Scientist: The target is the bromodomain of human histone acetyltransferase KAT2A: KDPDQLYTTLKNLLAQIKSHPSAWPFMEPVKKSEAPDYYEVIRFPIDLKTMTERLRSRYYVTRKLFVADLQRVIANCREYNPPDSEYCRCASALEKFFYFKLKEG

The starting antibody Fv is: VH: EVQLVQSGAEVKKPGSSVKVSCKASGGDFRKYIISWVRQAPGQGLEWMGGIFPLVDLINYAQKFQGRVTITADESTSTAYMELSSLRSEDTAVYYCARLLSRSYAIDIWGQGTLVTVSS VL: NFMLTQPHSVSESPGKTVTISCTRSSGRIDKKLLYWYQQRPGSAPTTVIYRAKRLPSGVPDRFSGSIDSSSNSASLTISGLKTEDEADYYCQSYVSGTYYGVFGGGTKLTVL

Folding the sequences together gives this model.
């Protein structure tokens, strides 16, 4: 597979995810001031800004690595936040969206 | 340092309205939920409603249906709670409180505003 | 909606341990949405426990919180009681999917 084609595909997908109305909770690393116990609960944090940096550094040498980080964004949200919380509702909406986009391409 | 500073005590007649302000200092005002909680003399804490400016979401307790209005002015970092059709049982200390965006913990309480409703 | 039921009052001697219960009337108690507040006379409440067992900065570690799923209740435990712990204590939770707060009726702690 062409590495530059994968890069462009993932760049476009990540941009669509970041512009989704439900992406706002995941745009940057969680601040301790917002959740003082977050990093005691979440062992492997990840967010869309960090994914953007990883994309730029060519860390995503496979689609599988990219999807794994996206899945971890969602899983971390469900681990920390109550079910049915606004954050978990955002996670579910975003998850539905990116699986739909992955199915297209 | 973040503080919530509320407007001063008020004495009101039955049937009138009161509007209490809650000015936040520091932080990104939009990212926090501001809740309003009251406490009648000798009584417990009672949630009235709240506003989450980031997503423009406002909720009210059913008990205050039609009588409470909560607003926020992002330019001054100030939340407001207005309670109309005041009755004697609305005599209480009214607190604003800031919820941390992710843990929903109240990290800052305002000093409280005493509203006395007397005929 | 649900109610949170607390004992009206509890008392204990300095140096001893007290436990204040908070029982949820319907639906499962959720440790991610369970909070405790201390209110001294004439003062605003302050948070002493968040998310069932977490201590805010500045709260002594003699305060602790727990959940008992079988009784659908939470507990606030204060060990090494001091006279300054004499206060009203409230548990609080949120209606799931909202930030609608539900407070317990409060517990007056007397230290004698």
């Amino acid at each position: 597979k062409d590495p530059d084609q994968l890069y462009t595909t993932l760049k476009n997908l990540l941009a669509q995810i970041k512009s989704h109305p439900s992406a706002w909770p995941f745009m940057e690393p969680v601040k301790k001031s917002e959740a003082p116990d977050y990093y005691e609960v979440i062992r492997f944090p990840i967010d869309l800004k960090t994914m953007t940096e990883r994309l730029r550094s060519r860390y995503y040498v496979t689609r599988k690595l990219f999807v794994a980080d996206l899945q971890r964004v969602i899983a971390n949200c469900r681990e920390y936040n109550p079910p049915d919380s606004e954050y978990c509702r955002c996670a579910s909406a975003l998850e539905k969206f990116f699986y739909f986009k992955l199915k297209e391409g | 340092e973040v503080q919530l500073v509320q407007s001063g005590a008020e004495v009101k007649k039955p049937g009138s309205s009161v509007k209490v302000s809650c000015k936040a200092s520091g932080g990104d005002f939009r990212k926090y939920i501001i809740s309003w909680v009251r406490q009648a003399p000798g009584q417990g804490l009672e949630w009235m409603g709240g506003i989450f400016p980031l997503v423009d979401l406002i909720n009210y307790a059913q008990k205050f249906q039609g009588r409470v209005t909560i607003t926020a002015d992002e330019s001054t970092s100030t939340a407001y709670m207005e309670l109309s059709s005041l009755r004697s049982e609305d005599t209480a200390v009214y607190y604003c409180a800031r919820l941390l965006s992710r843990s929903y913990a109240i990290d800052i309480w305002g000093q409280g505003t005493l509203v006395t409703v007397s005929s | 909606n649900f109610m949170l039921t607390q004992p009206h009052s509890v008392s204990e001697s300095p140096g001893k341990t007290v436990t204040i219960s908070c029982t949820r009337s319907s639906g499962r108690i959720d440790k991610k949405l369970l909070y405790w507040y201390q209110q001294r006379p004439g003062s605003a409440p302050t948070t002493v426990i968040y998310r069932a067992k977490r201590l805010p900065s500045g709260v002594p570690d003699r305060f602790s919180g727990s959940i008992d799923s079988s009784s659908n209740s939470a507990s606030l435990t204060i060990s090494g009681l001091k006279t300054e712990d004499e206060a009203d204590y409230y548990c609080q939770s949120y209606v799931s999917g909202t930030y609608y707060g539900v407070f317990g009726g409060g517990t007056k702690l007397t230290v004698l």

Colleague: Structures and binding changes alike come from predictions of each variant's interface, not from measurements.

Scientist: I number each chain sequentially, using H: for heavy, L: for light and no prefix for the target. What does H: phenylalanine 52 to tryptophan do?

Colleague: H:Phe52, in CDR-H2, rests against Trp24. Computed binding goes up slightly, and this mutant becomes the running best. The tryptophan keeps that contact and also reaches Glu86 and Tyr87, although H:Leu100 loses Glu34. The larger ring probably helps by covering more surface.

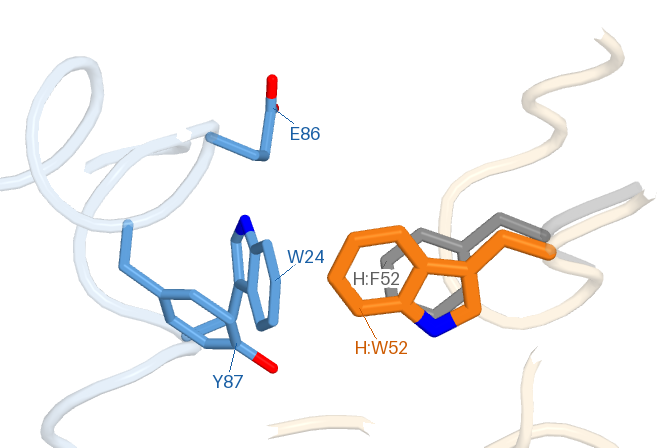
H: phenylalanine 52 to tryptophan, with the old side chain gray, the new one orange, and target residues Trp24, Glu86 and Tyr87 blue. These views use one predicted model apiece and draw its polar contacts as dashes; a bond that most other predictions lack is treated as absent in the text.

Scientist: What about L: aspartate 30 to phenylalanine?

Colleague: L:Asp30, in CDR-L1, only grazes Pro82. The mutant is expected to be a weaker binder, so aspartate stays. The ring lies against Pro82 and Pro83, and contacts form elsewhere with Glu34 and Pro36, none of which explains the decline.

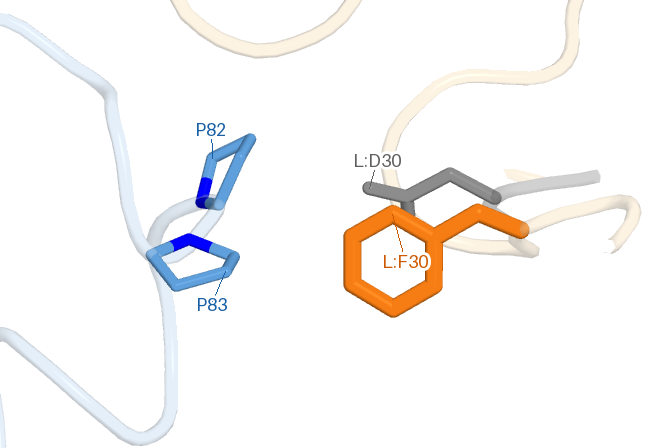
L: aspartate 30 to phenylalanine, beside target Pro82 and Pro83.

Scientist: And H: leucine 57 to threonine?

Colleague: H:Leu57, in CDR-H2, has no lasting contact with the target. The mutation is predicted to be slightly advantageous and is carried forward. Threonine makes no lasting contact either, so the interface offers no direct explanation.

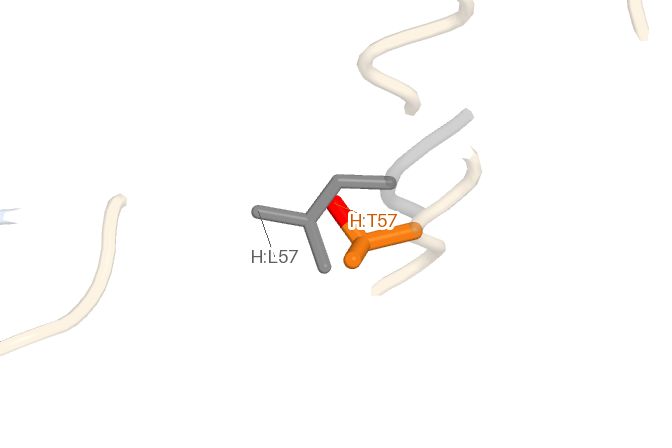
H: leucine 57 to threonine, with no target residue near enough to show.

Scientist: What happens with L: arginine 54 to tyrosine?

Colleague: L:Arg54, in CDR-L2, lies against Asp37 and forms salt bridges with it and Glu40. Computed binding is about unchanged, and the running best stands. Tyrosine still touches Asp37 but cannot pair charges. Other contacts shift too: H:Arg102 loses its salt bridge to Glu34, while H:Tyr32 and the H:Ser101 backbone gain hydrogen bonds to that residue, perhaps offsetting the losses.

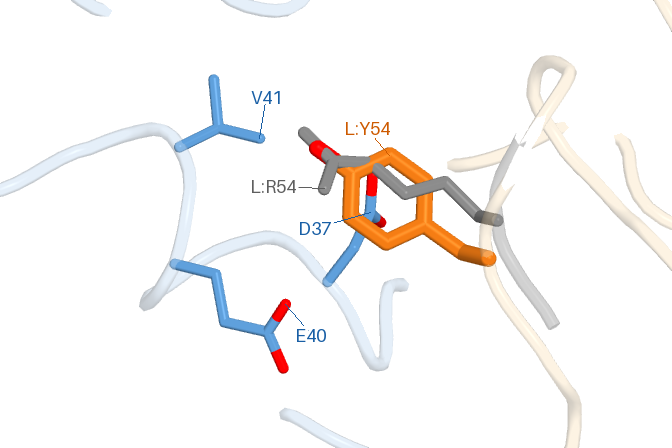
L: arginine 54 to tyrosine, near target Asp37, Glu40 and Val41.

Scientist: Suppose L: leucine 33 to isoleucine comes with L: proline 56 to alanine.

Colleague: L:Leu33, in CDR-L1, sits on Pro82, while L:Pro56, in CDR-L2, has no regular target partner. This mutant is expected to be a slightly stronger binder, and both mutations are kept. Isoleucine stays on Pro82, and alanine gains no partner. CDR-H3 adjusts, with H:Arg102 meeting Tyr80 and H:Tyr104 moving from Tyr87 to Pro82. That repacking may help, but neither mutation can be credited alone.

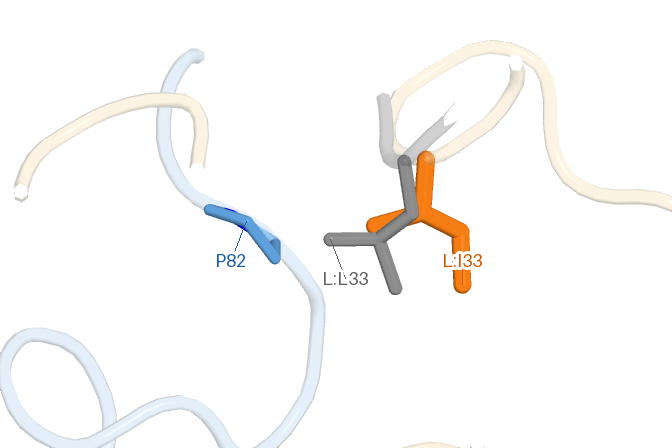
L: leucine 33 to isoleucine, next to target Pro82.

Scientist: How does H: arginine 102 to glutamate fare?

Colleague: H:Arg102, in CDR-H3, hydrogen-bonds to the Pro25 backbone, forms a salt bridge with Glu34, and touches Val30, Ala35, Tyr80 and Tyr87. Computed binding goes down sharply, so arginine stays. Glutamate keeps Ala35 and both tyrosines and hydrogen-bonds to Asn81, but loses Pro25, Val30 and Glu34. It is probably too short, and its charge ill suited to an acid and a backbone carbonyl.

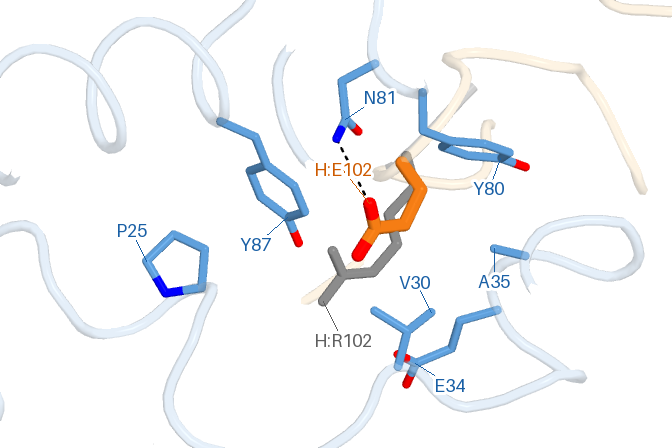
H: arginine 102 to glutamate, among target Pro25, Val30, Glu34, Tyr80, Asn81 and Tyr87.

Scientist: What of H: lysine 31 to arginine?

Colleague: H:Lys31, in CDR-H1, forms a salt bridge with Glu34 but sits near the target's own Lys31. The mutation is predicted to be advantageous and joins the running best. Arginine only brushes Glu34 and Tyr87. Relief from repulsion between positive charges may outweigh the lost salt bridge, though such light contacts leave that uncertain.

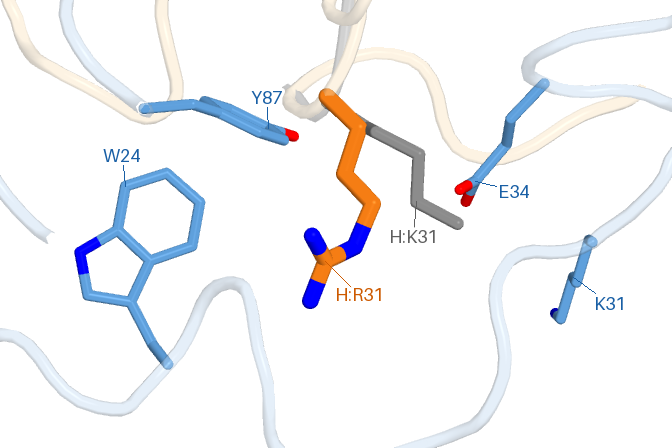
H: lysine 31 to arginine, with target Trp24, Lys31, Glu34 and Tyr87.

Scientist: On this background, what does L: aspartate 30 to phenylalanine do?

Colleague: L:Asp30 now rests on Pro83. Computed binding goes down, and the mutation is dropped. Phenylalanine also meets Pro83, but heavy-chain contacts with Trp24, Ala35 and Pro82 are lost. Both backgrounds suggest that a small or acidic side chain suits this spot better than a bulky ring.

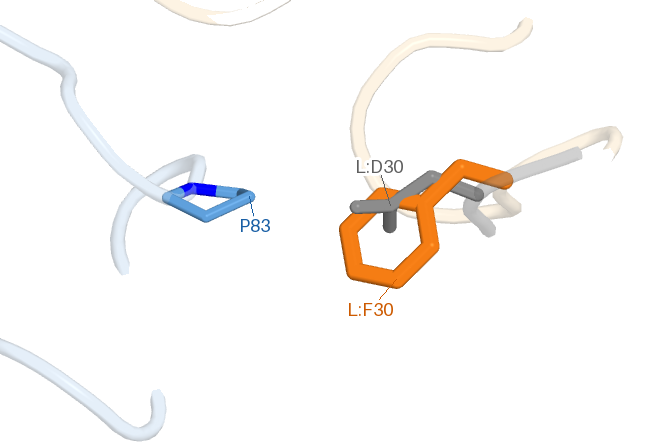
L: aspartate 30 to phenylalanine, beside target Pro83.

Scientist: And H: tryptophan 52 to valine?

Colleague: In the running best, H:Trp52 covers Glu86 and Tyr87. The mutant is expected to be a far weaker binder, so tryptophan remains. No reliable bound arrangement emerges, leaving its contacts unknown. With tryptophan slightly ahead of phenylalanine and valine far behind tryptophan, the position seems to need a broad aromatic face.

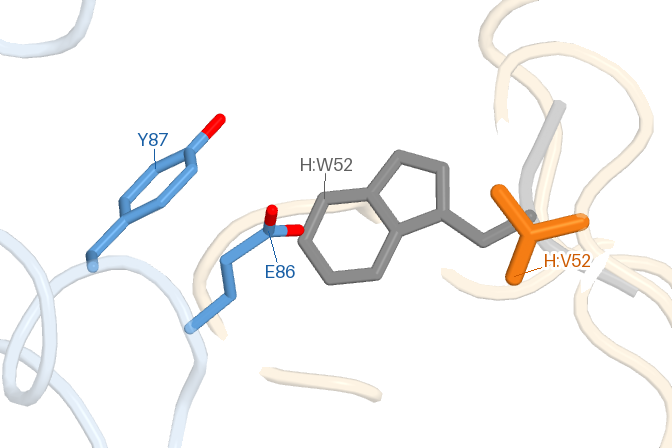
H: tryptophan 52 to valine, with target Glu86 and Tyr87.

Scientist: What about H: serine 103 to threonine together with L: isoleucine 33 to aspartate?

Colleague: H:Ser103, in CDR-H3, skims Tyr80 and Pro82, and L:Ile33 sits on Pro82. The pair is predicted to be severely damaging, and neither is kept. Threonine meets Ala35 and Tyr80, while aspartate hardly reaches Pro82. Putting a charge beside that nonpolar ring could be costly, but this mutant alone cannot separate the two effects.

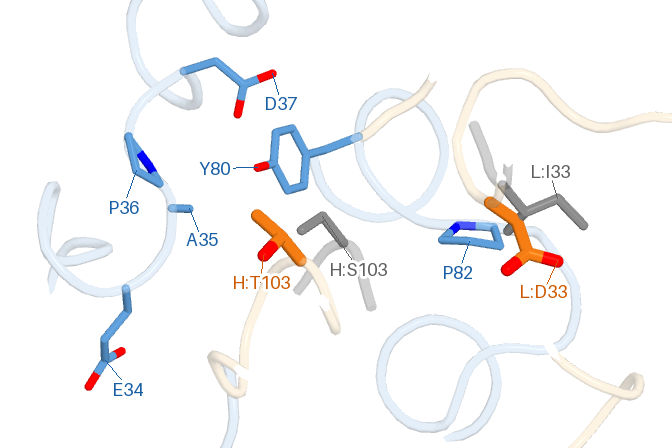
H: serine 103 to threonine and L: isoleucine 33 to aspartate, near target Ala35, Asp37, Tyr80 and Pro82.

Scientist: And H: arginine 102 to threonine with L: glycine 97 to tyrosine?

Colleague: H:Arg102 holds its network around Pro25 and Glu34, while L:Gly97, in CDR-L3, hydrogen-bonds through its backbone to Pro83 and Arg89. Computed binding goes down steeply, leaving the running best in place. The model cannot place this mutant with confidence. Threonine lacks arginine's reach and charge, and tyrosine might distort the glycine's loop, so either or both could be responsible.

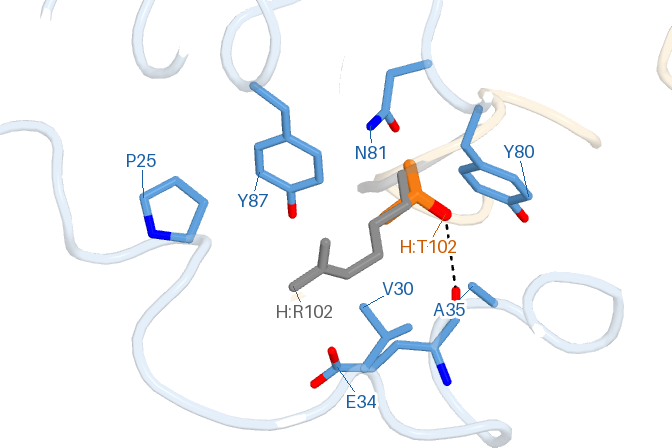
H: arginine 102 to threonine, among target Pro25, Val30, Glu34, Tyr80 and Tyr87.

Scientist: What comes of H: leucine 100 to phenylalanine?

Colleague: H:Leu100, in CDR-H3, leans on Glu34. The mutation is predicted to be tolerated, with no clear gain, so leucine stays. The ring keeps Glu34 and adds Pro36, but L:Arg51 loses its salt bridge to Asp37, and H:Arg31 approaches the target's positive Lys31. Gains and losses plausibly cancel.

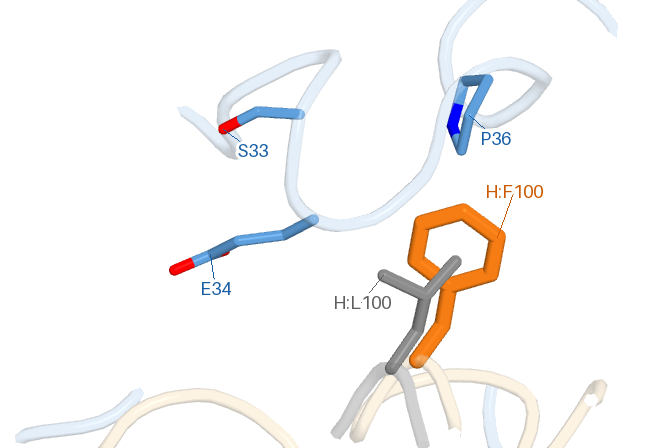
H: leucine 100 to phenylalanine, near target Ser33, Glu34 and Pro36.

Scientist: How about H: tyrosine 104 to valine?

Colleague: H:Tyr104, also in CDR-H3, lies against Pro82 and Ser85. This mutant is expected to be a much weaker binder and is set aside. Valine makes no persistent target contact, probably because it is too short to span the gap that the ring fills.

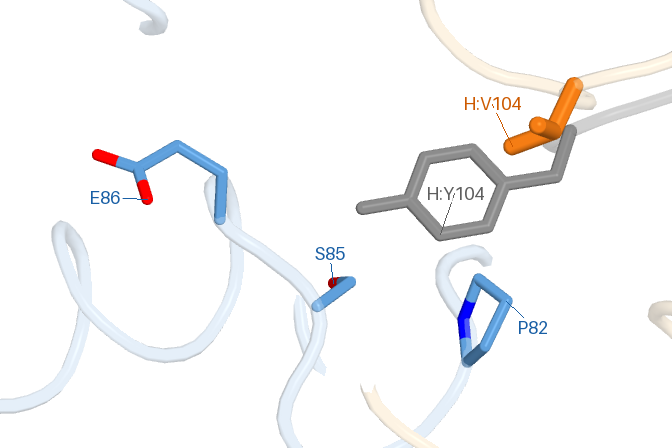
H: tyrosine 104 to valine, with target Pro82, Ser85 and Glu86.

Scientist: What does L: tyrosine 50 to lysine do?

Colleague: L:Tyr50, a framework residue, presses against Asp37 and hydrogen-bonds to it. The mutation is predicted to be highly damaging, so tyrosine is retained. Despite its complementary charge, lysine scarcely contacts Asp37. With L:Arg51 and L:Arg54 already pairing with that acid, another positive charge probably cannot replace the ring's fit and hydrogen bond.

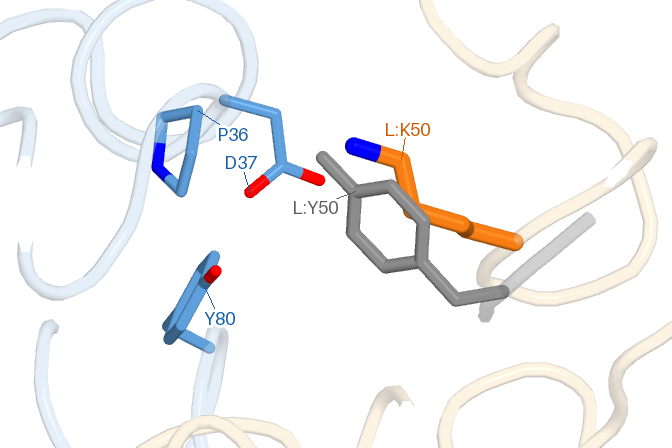
L: tyrosine 50 to lysine, near target Pro36, Asp37 and Tyr80.

Scientist: And H: arginine 102 to valine?

Colleague: H:Arg102 reaches past Tyr80 and Tyr87 to bond with Pro25 and Glu34. Computed binding goes down a long way, and arginine stays. There is no dependable complex to inspect, but glutamate, threonine and valine all lack a long chain with a positive, hydrogen-donating tip, which is probably what this site needs.

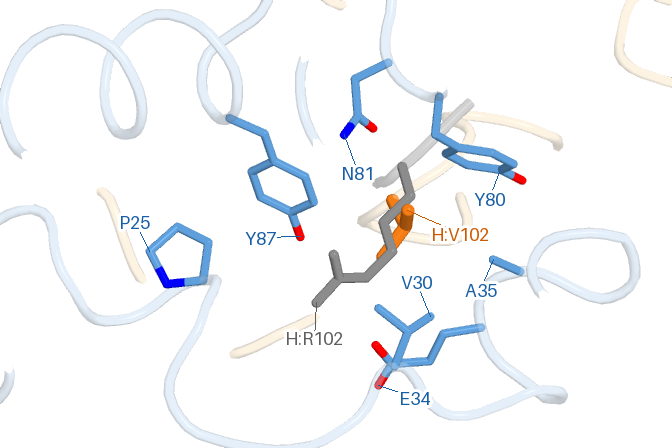
H: arginine 102 to valine, among target Pro25, Val30, Glu34, Tyr80 and Tyr87.

Scientist: What about H: serine 103 to threonine by itself?

Colleague: H:Ser103 makes only glancing contact with Tyr80 and Pro82. Computed binding holds roughly level, so the running best keeps serine. Threonine settles against Tyr80 as H:Arg102 loses that contact, perhaps an even trade. This suggests that the earlier pair's large predicted loss comes from L:Asp33, alone or in combination with the threonine.

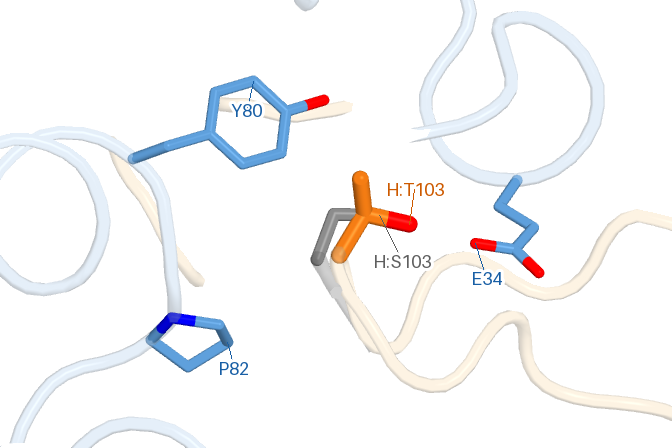
H: serine 103 to threonine, beside target Glu34, Tyr80 and Pro82.

Scientist: Which design ranks highest overall?

Colleague: The one carrying H:Arg31, H:Trp52, H:Thr57, L:Ile33 and L:Ala56, which is expected to be a far stronger binder than the start. Its sequence is: VH: EVQLVQSGAEVKKPGSSVKVSCKASGGDFRRYIISWVRQAPGQGLEWMGGIWPLVDTINYAQKFQGRVTITADESTSTAYMELSSLRSEDTAVYYCARLLSRSYAIDIWGQGTLVTVSS VL: NFMLTQPHSVSESPGKTVTISCTRSSGRIDKKILYWYQQRPGSAPTTVIYRAKRLASGVPDRFSGSIDSSSNSASLTISGLKTEDEADYYCQSYVSGTYYGVFGGGTKLTVL

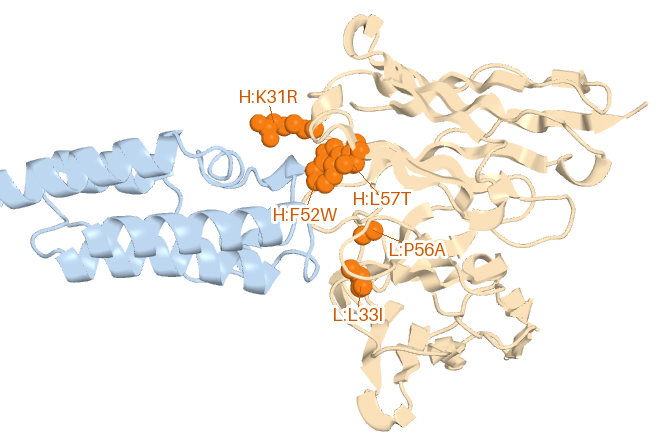
The whole final complex, with the target pale blue, the binder pale orange, and side chains that differ from the start as orange spheres.

Scientist: So what does this target want from a binder?

Colleague: The predictions favor a long, positive side chain at H:102, where arginine links the Pro25 backbone and Glu34 while lying against Tyr80 and Tyr87. They also favor aromatic residues around it: H:Trp52 over Glu86 and Tyr87, H:Tyr104 on Pro82 and Ser85, and L:Tyr50 hydrogen-bonded to Asp37. A nonpolar residue at L:33 suits Pro82, and arginine is preferred to lysine at H:31. L:Lys32, L:Arg51 and the L:Gly97 backbone add modelled hydrogen bonds, though no mutant isolates their worth.

There is some latitude at L:54, H:100 and H:103. The predictions argue against shortening H:Arg102 or reversing its charge, shrinking H:Trp52 or H:Tyr104 to valine, and placing phenylalanine at L:30 or, probably, an acid at L:33. They also disfavor lysine at L:50, even with an opposite charge close by.